Refining a minibinder against PAP11

The target is probable plastid-lipid-associated protein 11, chloroplastic (PAP11), from Arabidopsis thaliana.

Target sequence: CSIFANPAQRAKRKLLELISEEDRGLRTQKDPKKRDEIVNAIESMTVIGRSSITTDDSLSATWRLLWTTEKEQLFIIEKAGLFGTTAGDVLQVIDVNKRILNNVITFPPDGVFFVRSDIDIASPQRVNFRFNSAVLRGKNWELPLPPFGKGWFENVYMDGEIRVAKDIRGDYLIVDRAPYNWTESFV

Starting minibinder: DPLEELWKALEALERLARALKLDPESPEAYLELAKALLRLAKALARLAVEEDRAGNYQEALLLYFQAIWALFRALFELELALEQETDPSRREQLERLIKELEDKIREYLERARQLEEKLS

Predicted complex (target, then binder):
Amino acid sequence: CSIFANPAQRAKRKLLELISEEDRGLRTQKDPKKRDEIVNAIESMTVIGRSSITTDDSLSATWRLLWTTEKEQLFIIEKAGLFGTTAGDVLQVIDVNKRILNNVITFPPDGVFFVRSDIDIASPQRVNFRFNSAVLRGKNWELPLPPFGKGWFENVYMDGEIRVAKDIRGDYLIVDRAPYNWTESFV
Amino acid sequence: DPLEELWKALEALERLARALKLDPESPEAYLELAKALLRLAKALARLAVEEDRAGNYQEALLLYFQAIWALFRALFELELALEQETDPSRREQLERLIKELEDKIREYLERARQLEEKLS
Repeated sequence: CSIFANPAQRAKRKLLELISEEDRGLRTQKDPKKRDEIVNAIESMTVIGRSSITTDDSLSATWRLLWTTEKEQLFIIEKAGLFGTTAGDVLQVIDVNKRILNNVITFPPDGVFFVRSDIDIASPQRVNFRFNSAVLRGKNWELPLPPFGKGWFENVYMDGEIRVAKDIRGDYLIVDRAPYNWTESFV
Repeated sequence: DPLEELWKALEALERLARALKLDPESPEAYLELAKALLRLAKALARLAVEEDRAGNYQEALLLYFQAIWALFRALFELELALEQETDPSRREQLERLIKELEDKIREYLERARQLEEKLS
């Protein structure tokens, strides 16, 4: 009963339930009421995670997208069908010690789009990033693309399973730790 | 000259992207960026045709993918413009342009597929 689930675990479970059928955010884009419910649940996680350090070595991981409000990422996922494919796992690959972040969108069986970024830790919860290159790769070809952009995100909650972040544009990101490691050489 | 057109399009893209940071989130700004990206895509496609005619199929293929990328970026900017636009007449114009860009993406993808067959 209640002795097996503390308030933090209940808030986390509620958040994960709210996002579970939102198709990584595609359904949420046209449902402001659902978006408000999820944002309110994120605020509960923010309170729980307040004062924690979310930029230590445990941030280094392959993170897999569960839900986002970021329009460009959702647009790419939504329009994959125009290219005859579907978006697979969408990843953030972070290595704090090497100061790198790769944003990755996979397009099985052989496609991948990724953006390489440099990062620096700005505060206990905030990471600055700057895009430095982008690549679109298929089975037998690779196309470098012009990168641009910089910003920050704050990990307002992080544990052994999930991470919840807010960025400079006011967008939200919820990810879990992938059961695998992704590298540029694994395509 | 396709190379000069490409250079001009890249410069226009950079200026418009910078303007969006100074005067963001208007339908007009998004539309102007989309138009620049469309011009870039057309220049890249013309270069791709030249390489195809010269038998340089790998070069042509990569140029088509660059054109498709520019069209895809233009499509994104038009969706942002449409999201902000409230005038029914302007919304209809944006929707027509979105359809045109989707059709052009499909056209260039078919050209790219044909080139891949030549390379296999």

All structures and outcomes here are computed predictions, untested by experiment.

The first step makes the replacements L3F+W7L+L10W in the binder's helix 1, and the result ranks slightly lower than the start. None of the original residues holds a steady contact with the target. The new W10 reaches the target's P146, but any benefit of laying a ring against proline cannot be separated from the other changes. The start remains the working design.

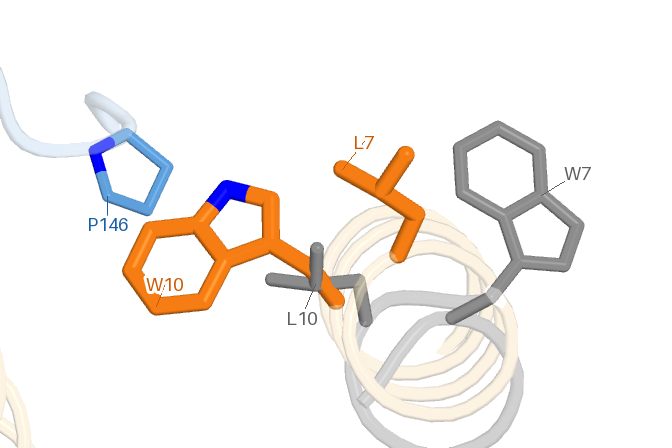
W7L and L10W near the target's P146, with the old binder overlaid on the new pose, old side chains in gray, new ones in orange and the target residue in blue. Here and below, any dashes link polar atoms that lie close in one sampled model; the text goes by what most predictions agree on, which may be fewer bonds.

W7Y+E11R+E14Y, also in helix 1, is slightly inferior by the score and is dropped. It removes two negative charges and adds a positive one, but these positions have no lasting hold on the target before or after. The contacts do not explain the dip.

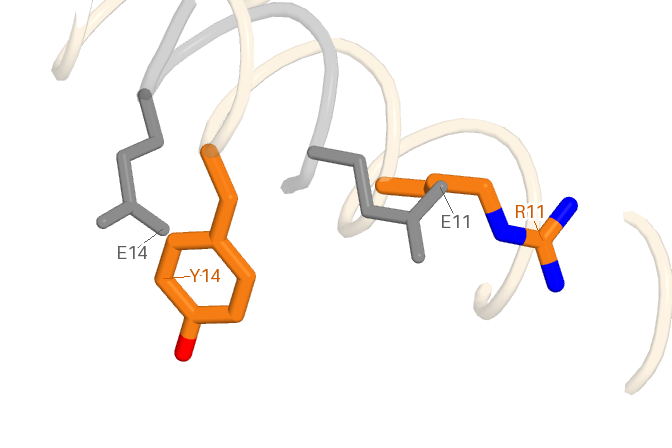
E14Y and E11R, with no target residue near enough to draw.

With L3E+W7E, the design ranks slightly lower, so the start stays in place. Neither the old side chains nor the glutamates engage the target steadily. Trading hydrophobic groups for charges may disturb the packing of helix 1 itself, though that is only an inference.

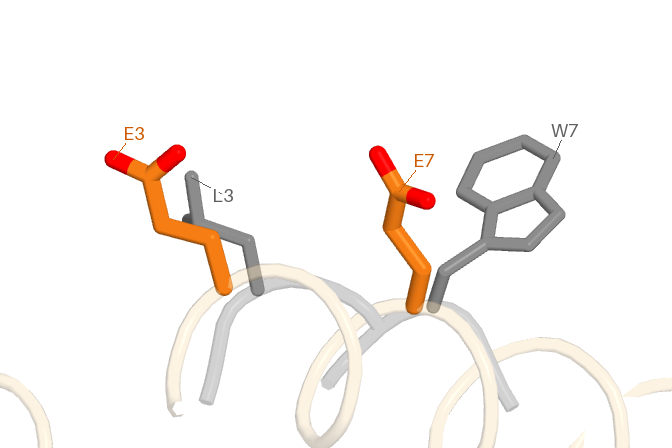
W7E and L3E, with the old binder overlaid on the new pose and no target residue in range.

L109M, in helix 4, ranks higher and becomes the working design. Both leucine and methionine rest against F83, a helical residue of the target, so the partner is unchanged. Methionine is longer, unbranched and more flexible, and it probably molds itself better to the aromatic ring.

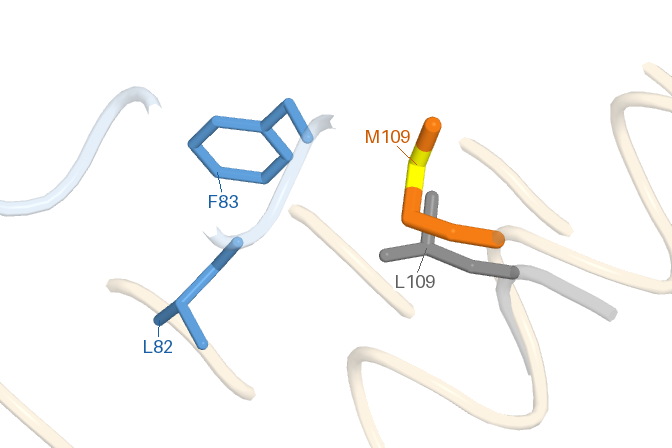
L109M beside the target's L82 and F83.

A36L, in helix 2, leaves the ranking about where it was. Neither side chain settles against the target. Elsewhere the binder's F72 picks up the target's L82, with no evident reward, and the replacement is not kept.

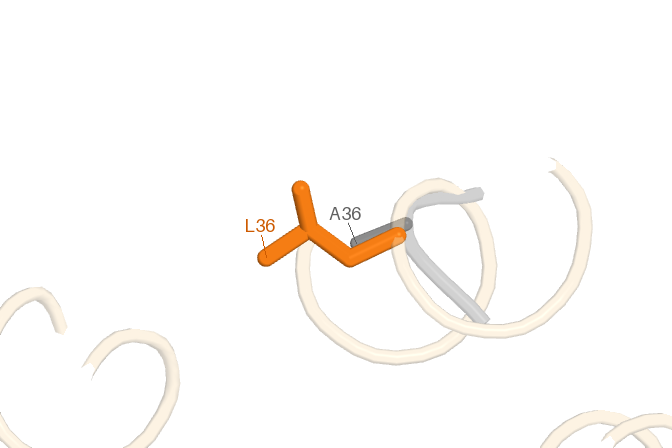
A36L, with no target residue close enough to show.

The next step, R113L in helix 4, is superior by the score and is carried forward. The arginine only grazes the target's F83 and G84, and the leucine has no regular partner there. One turn along the helix, however, the binder's E116 now lies against the target's K139 and hydrogen bonds to its backbone. Removing a long, charged side chain from beside a hydrophobic patch may let this end of the helix sit more comfortably.

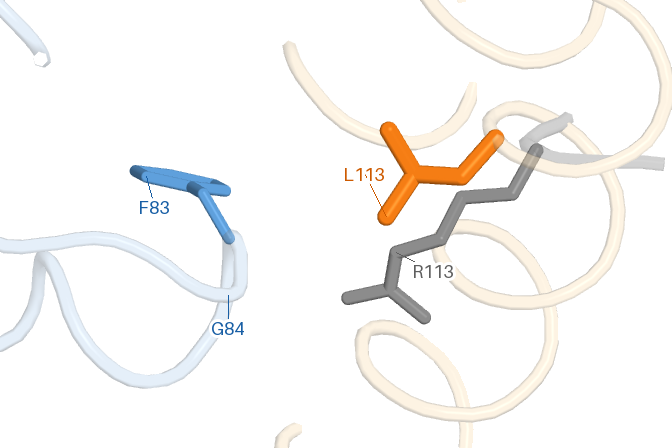
R113L near the target's F83 and G84.

E77Y, in helix 3, ranks about level with the working design and is set aside. Position 77 stays out of steady contact, but the interface shifts around it. Salt bridges form from the binder's E79 to the target's K79 and from the binder's E117 to the target's K139. Meanwhile the binder's W7, which by now leans on the target, loses L145 and P146 there. The gains and losses may cancel.

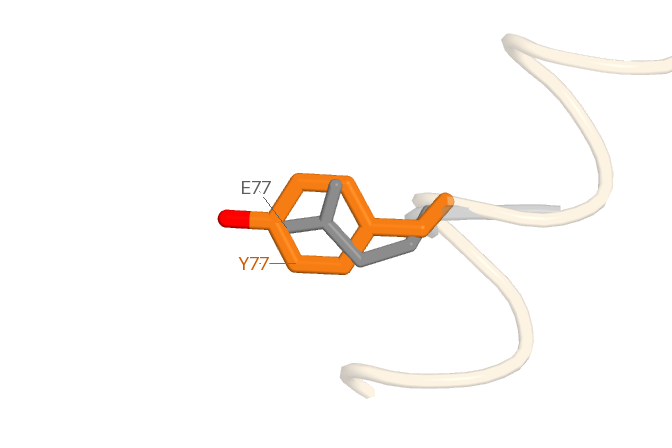
E77Y, with no target residue within drawing distance.

Back in helix 1, A17L makes little difference to the ranking and is not adopted. Neither residue engages the target directly. The binder's E14 gains the target's P147, and its W69 trades the target's P146 for F113. Against that, the binder's I105 and E116 lose their packing on the target's F83 and K139, respectively, and the binder's K21 approaches the like charge of the target's R169.

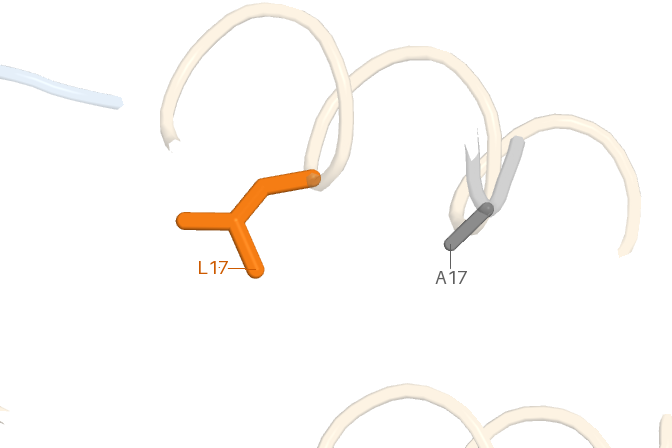
A17L, with the old binder laid over the new pose and no target residue near enough to appear.

W7K+A17L+L113Y comes out roughly even by the score. Lysine at position 7 gives up the tryptophan's packing on the target's L145, P146 and P147, while L17 stays off the interface. Y113 meets the target's F83 and hydrogen bonds to its backbone, as a ring tipped with a hydroxyl is well suited to do. The binder's E25 also pairs with the target's R169, and its F72 reaches the target's L82. These additions plausibly offset the lost tryptophan, and the working design is unchanged.

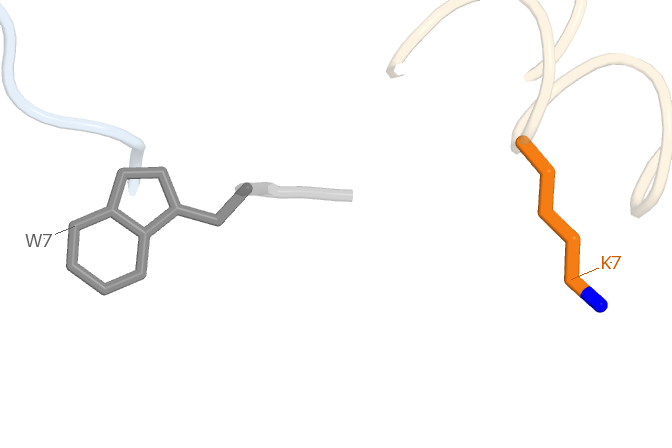
W7K, with the old binder superimposed on the new pose and no target residue in range.

M109L restores the original leucine in helix 4 and ranks lower. Position 109 still touches the target's F83, but the binder's I105 and R106 let go of the target's L82, and its E116 loses the hydrogen bond to the target's K139 backbone. A salt bridge between the binder's E79 and the target's K79 does not make up the difference. Methionine has now been favored in both directions, perhaps because it seats helix 4 better, and it stays.

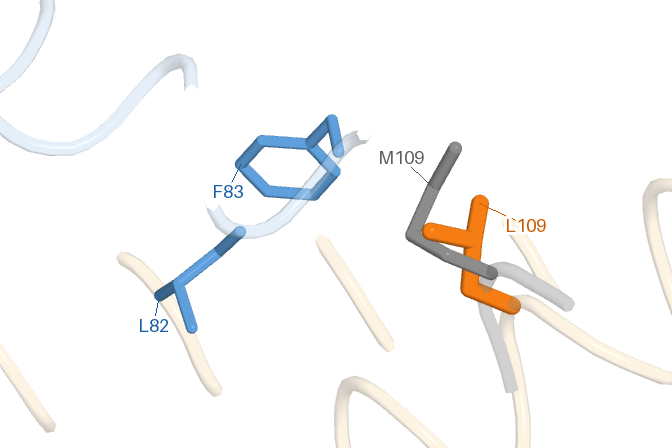
M109L next to the target's L82 and F83.

A36L+A70Y, in helices 2 and 3, ranks about the same as the working design and is left behind. L36 again finds no target partner, and Y70 just brushes the target's P146, where alanine had no steady contact. The binder's W69 moves from that proline to the target's F113, its F72 gains the target's L82, and its I105 loses the target's F83. Hydrophobic contact seems to be mostly redistributed.

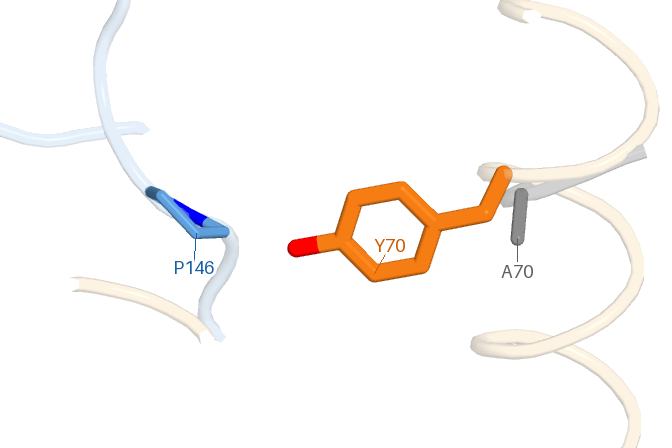
A70Y near the target's P146.

A17L+A70Y+L113Y is slightly superior by the score, and all three replacements enter the working design. None of the old side chains has a steady target contact, nor does L17. Y70 skims the target's P146, and Y113 hydrogen bonds to the backbone of the target's F83. The binder's F72 gains the target's L82, while its W7 leaves the target's L145 and P146, and its W69 also leaves that proline. The hydrogen bond is a tempting explanation, but each replacement has already appeared in a step with a level result, so the small gain belongs to the combination.

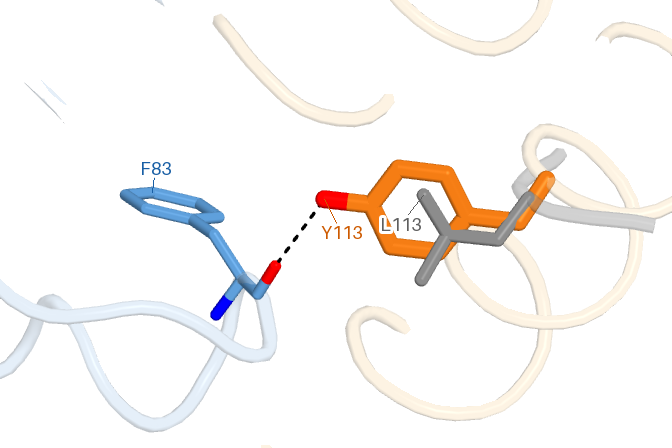
L113Y beside the target's F83.

W69L, in helix 3, ranks slightly lower. The tryptophan covers F113 and L145 on the target's strands, and leucine keeps L145 but exchanges F113 for L136. The binder's F72 also slips off the target's L82, while its E79 forms a salt bridge with the target's K79. A broad, flat ring probably fills this hydrophobic surface better than a small branched chain, and W69 is retained.

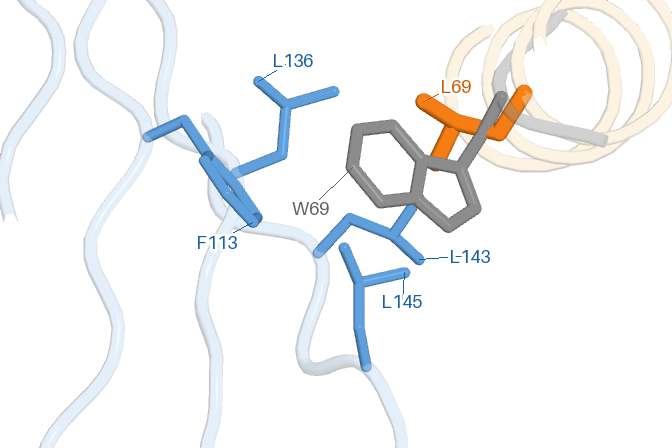
W69L among the target's F113, L136, L143 and L145.

After L75V+E79I in helix 3, the ranking is essentially unchanged. Both positions lie against the target's F75 before and after, and the binder's L62 loses the target's L143. The carbon stretch of glutamate may already give the target's ring enough to rest on, leaving little for isoleucine to add. The pair is not kept.

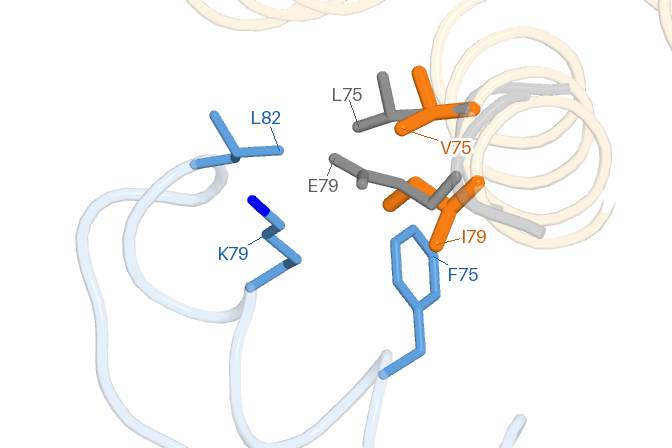
E79I and L75V with the target's F75, K79 and L82.

The best design overall carries A17L+A70Y+L109M+R113Y relative to the start. It ranks far higher than the starting minibinder, and its interface is predicted with confidence.

Final sequence: DPLEELWKALEALERLLRALKLDPESPEAYLELAKALLRLAKALARLAVEEDRAGNYQEALLLYFQAIWYLFRALFELELALEQETDPSRREQLERLIKELEDKIREYMERAYQLEEKLS

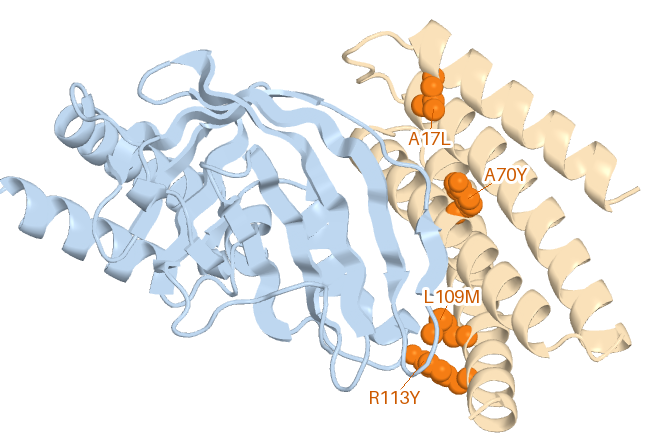
The whole final complex, with the target in pale blue, the binder in pale orange and side chains that differ from the start as orange spheres.

Against PAP11, the predictions favor a largely hydrophobic face on helix 3 that spans two patches. On the target's helical side, the binder's aromatic F72 covers F75, I76, K79, L82 and F83, while its F76 meets K71, E72 and F75, with support from the binder's I68, L75 and E79. On the side formed by strands and a loop, the binder's L61, L62, F65 and Q66 together cover the target's L136, W141 and L143, and its W69 reaches F113 and L145. Most of these positions were never varied, so their roles rest on the modelled contacts, but tryptophan is slightly preferred to leucine at 69.

On helix 4, the predictions favor a flexible methionine at 109 against the target's F83, with the binder's I105 and R106 on the target's L82. Position 113 appears to do better uncharged, and tyrosine there can bond to the target's backbone. Glutamates line the rim, where the binder's E83 and E102 pair with the target's K71 and K79, and its E116 hydrogen bonds to the target's W141 and K139 backbone.

The predictions argue against leucine at binder positions 69 and 109 and arginine at 113, and they give no reward to the tested reworkings of the start of helix 1. Extra salt bridges are no guarantee of a higher rank either, particularly when hydrophobic packing is lost along the way.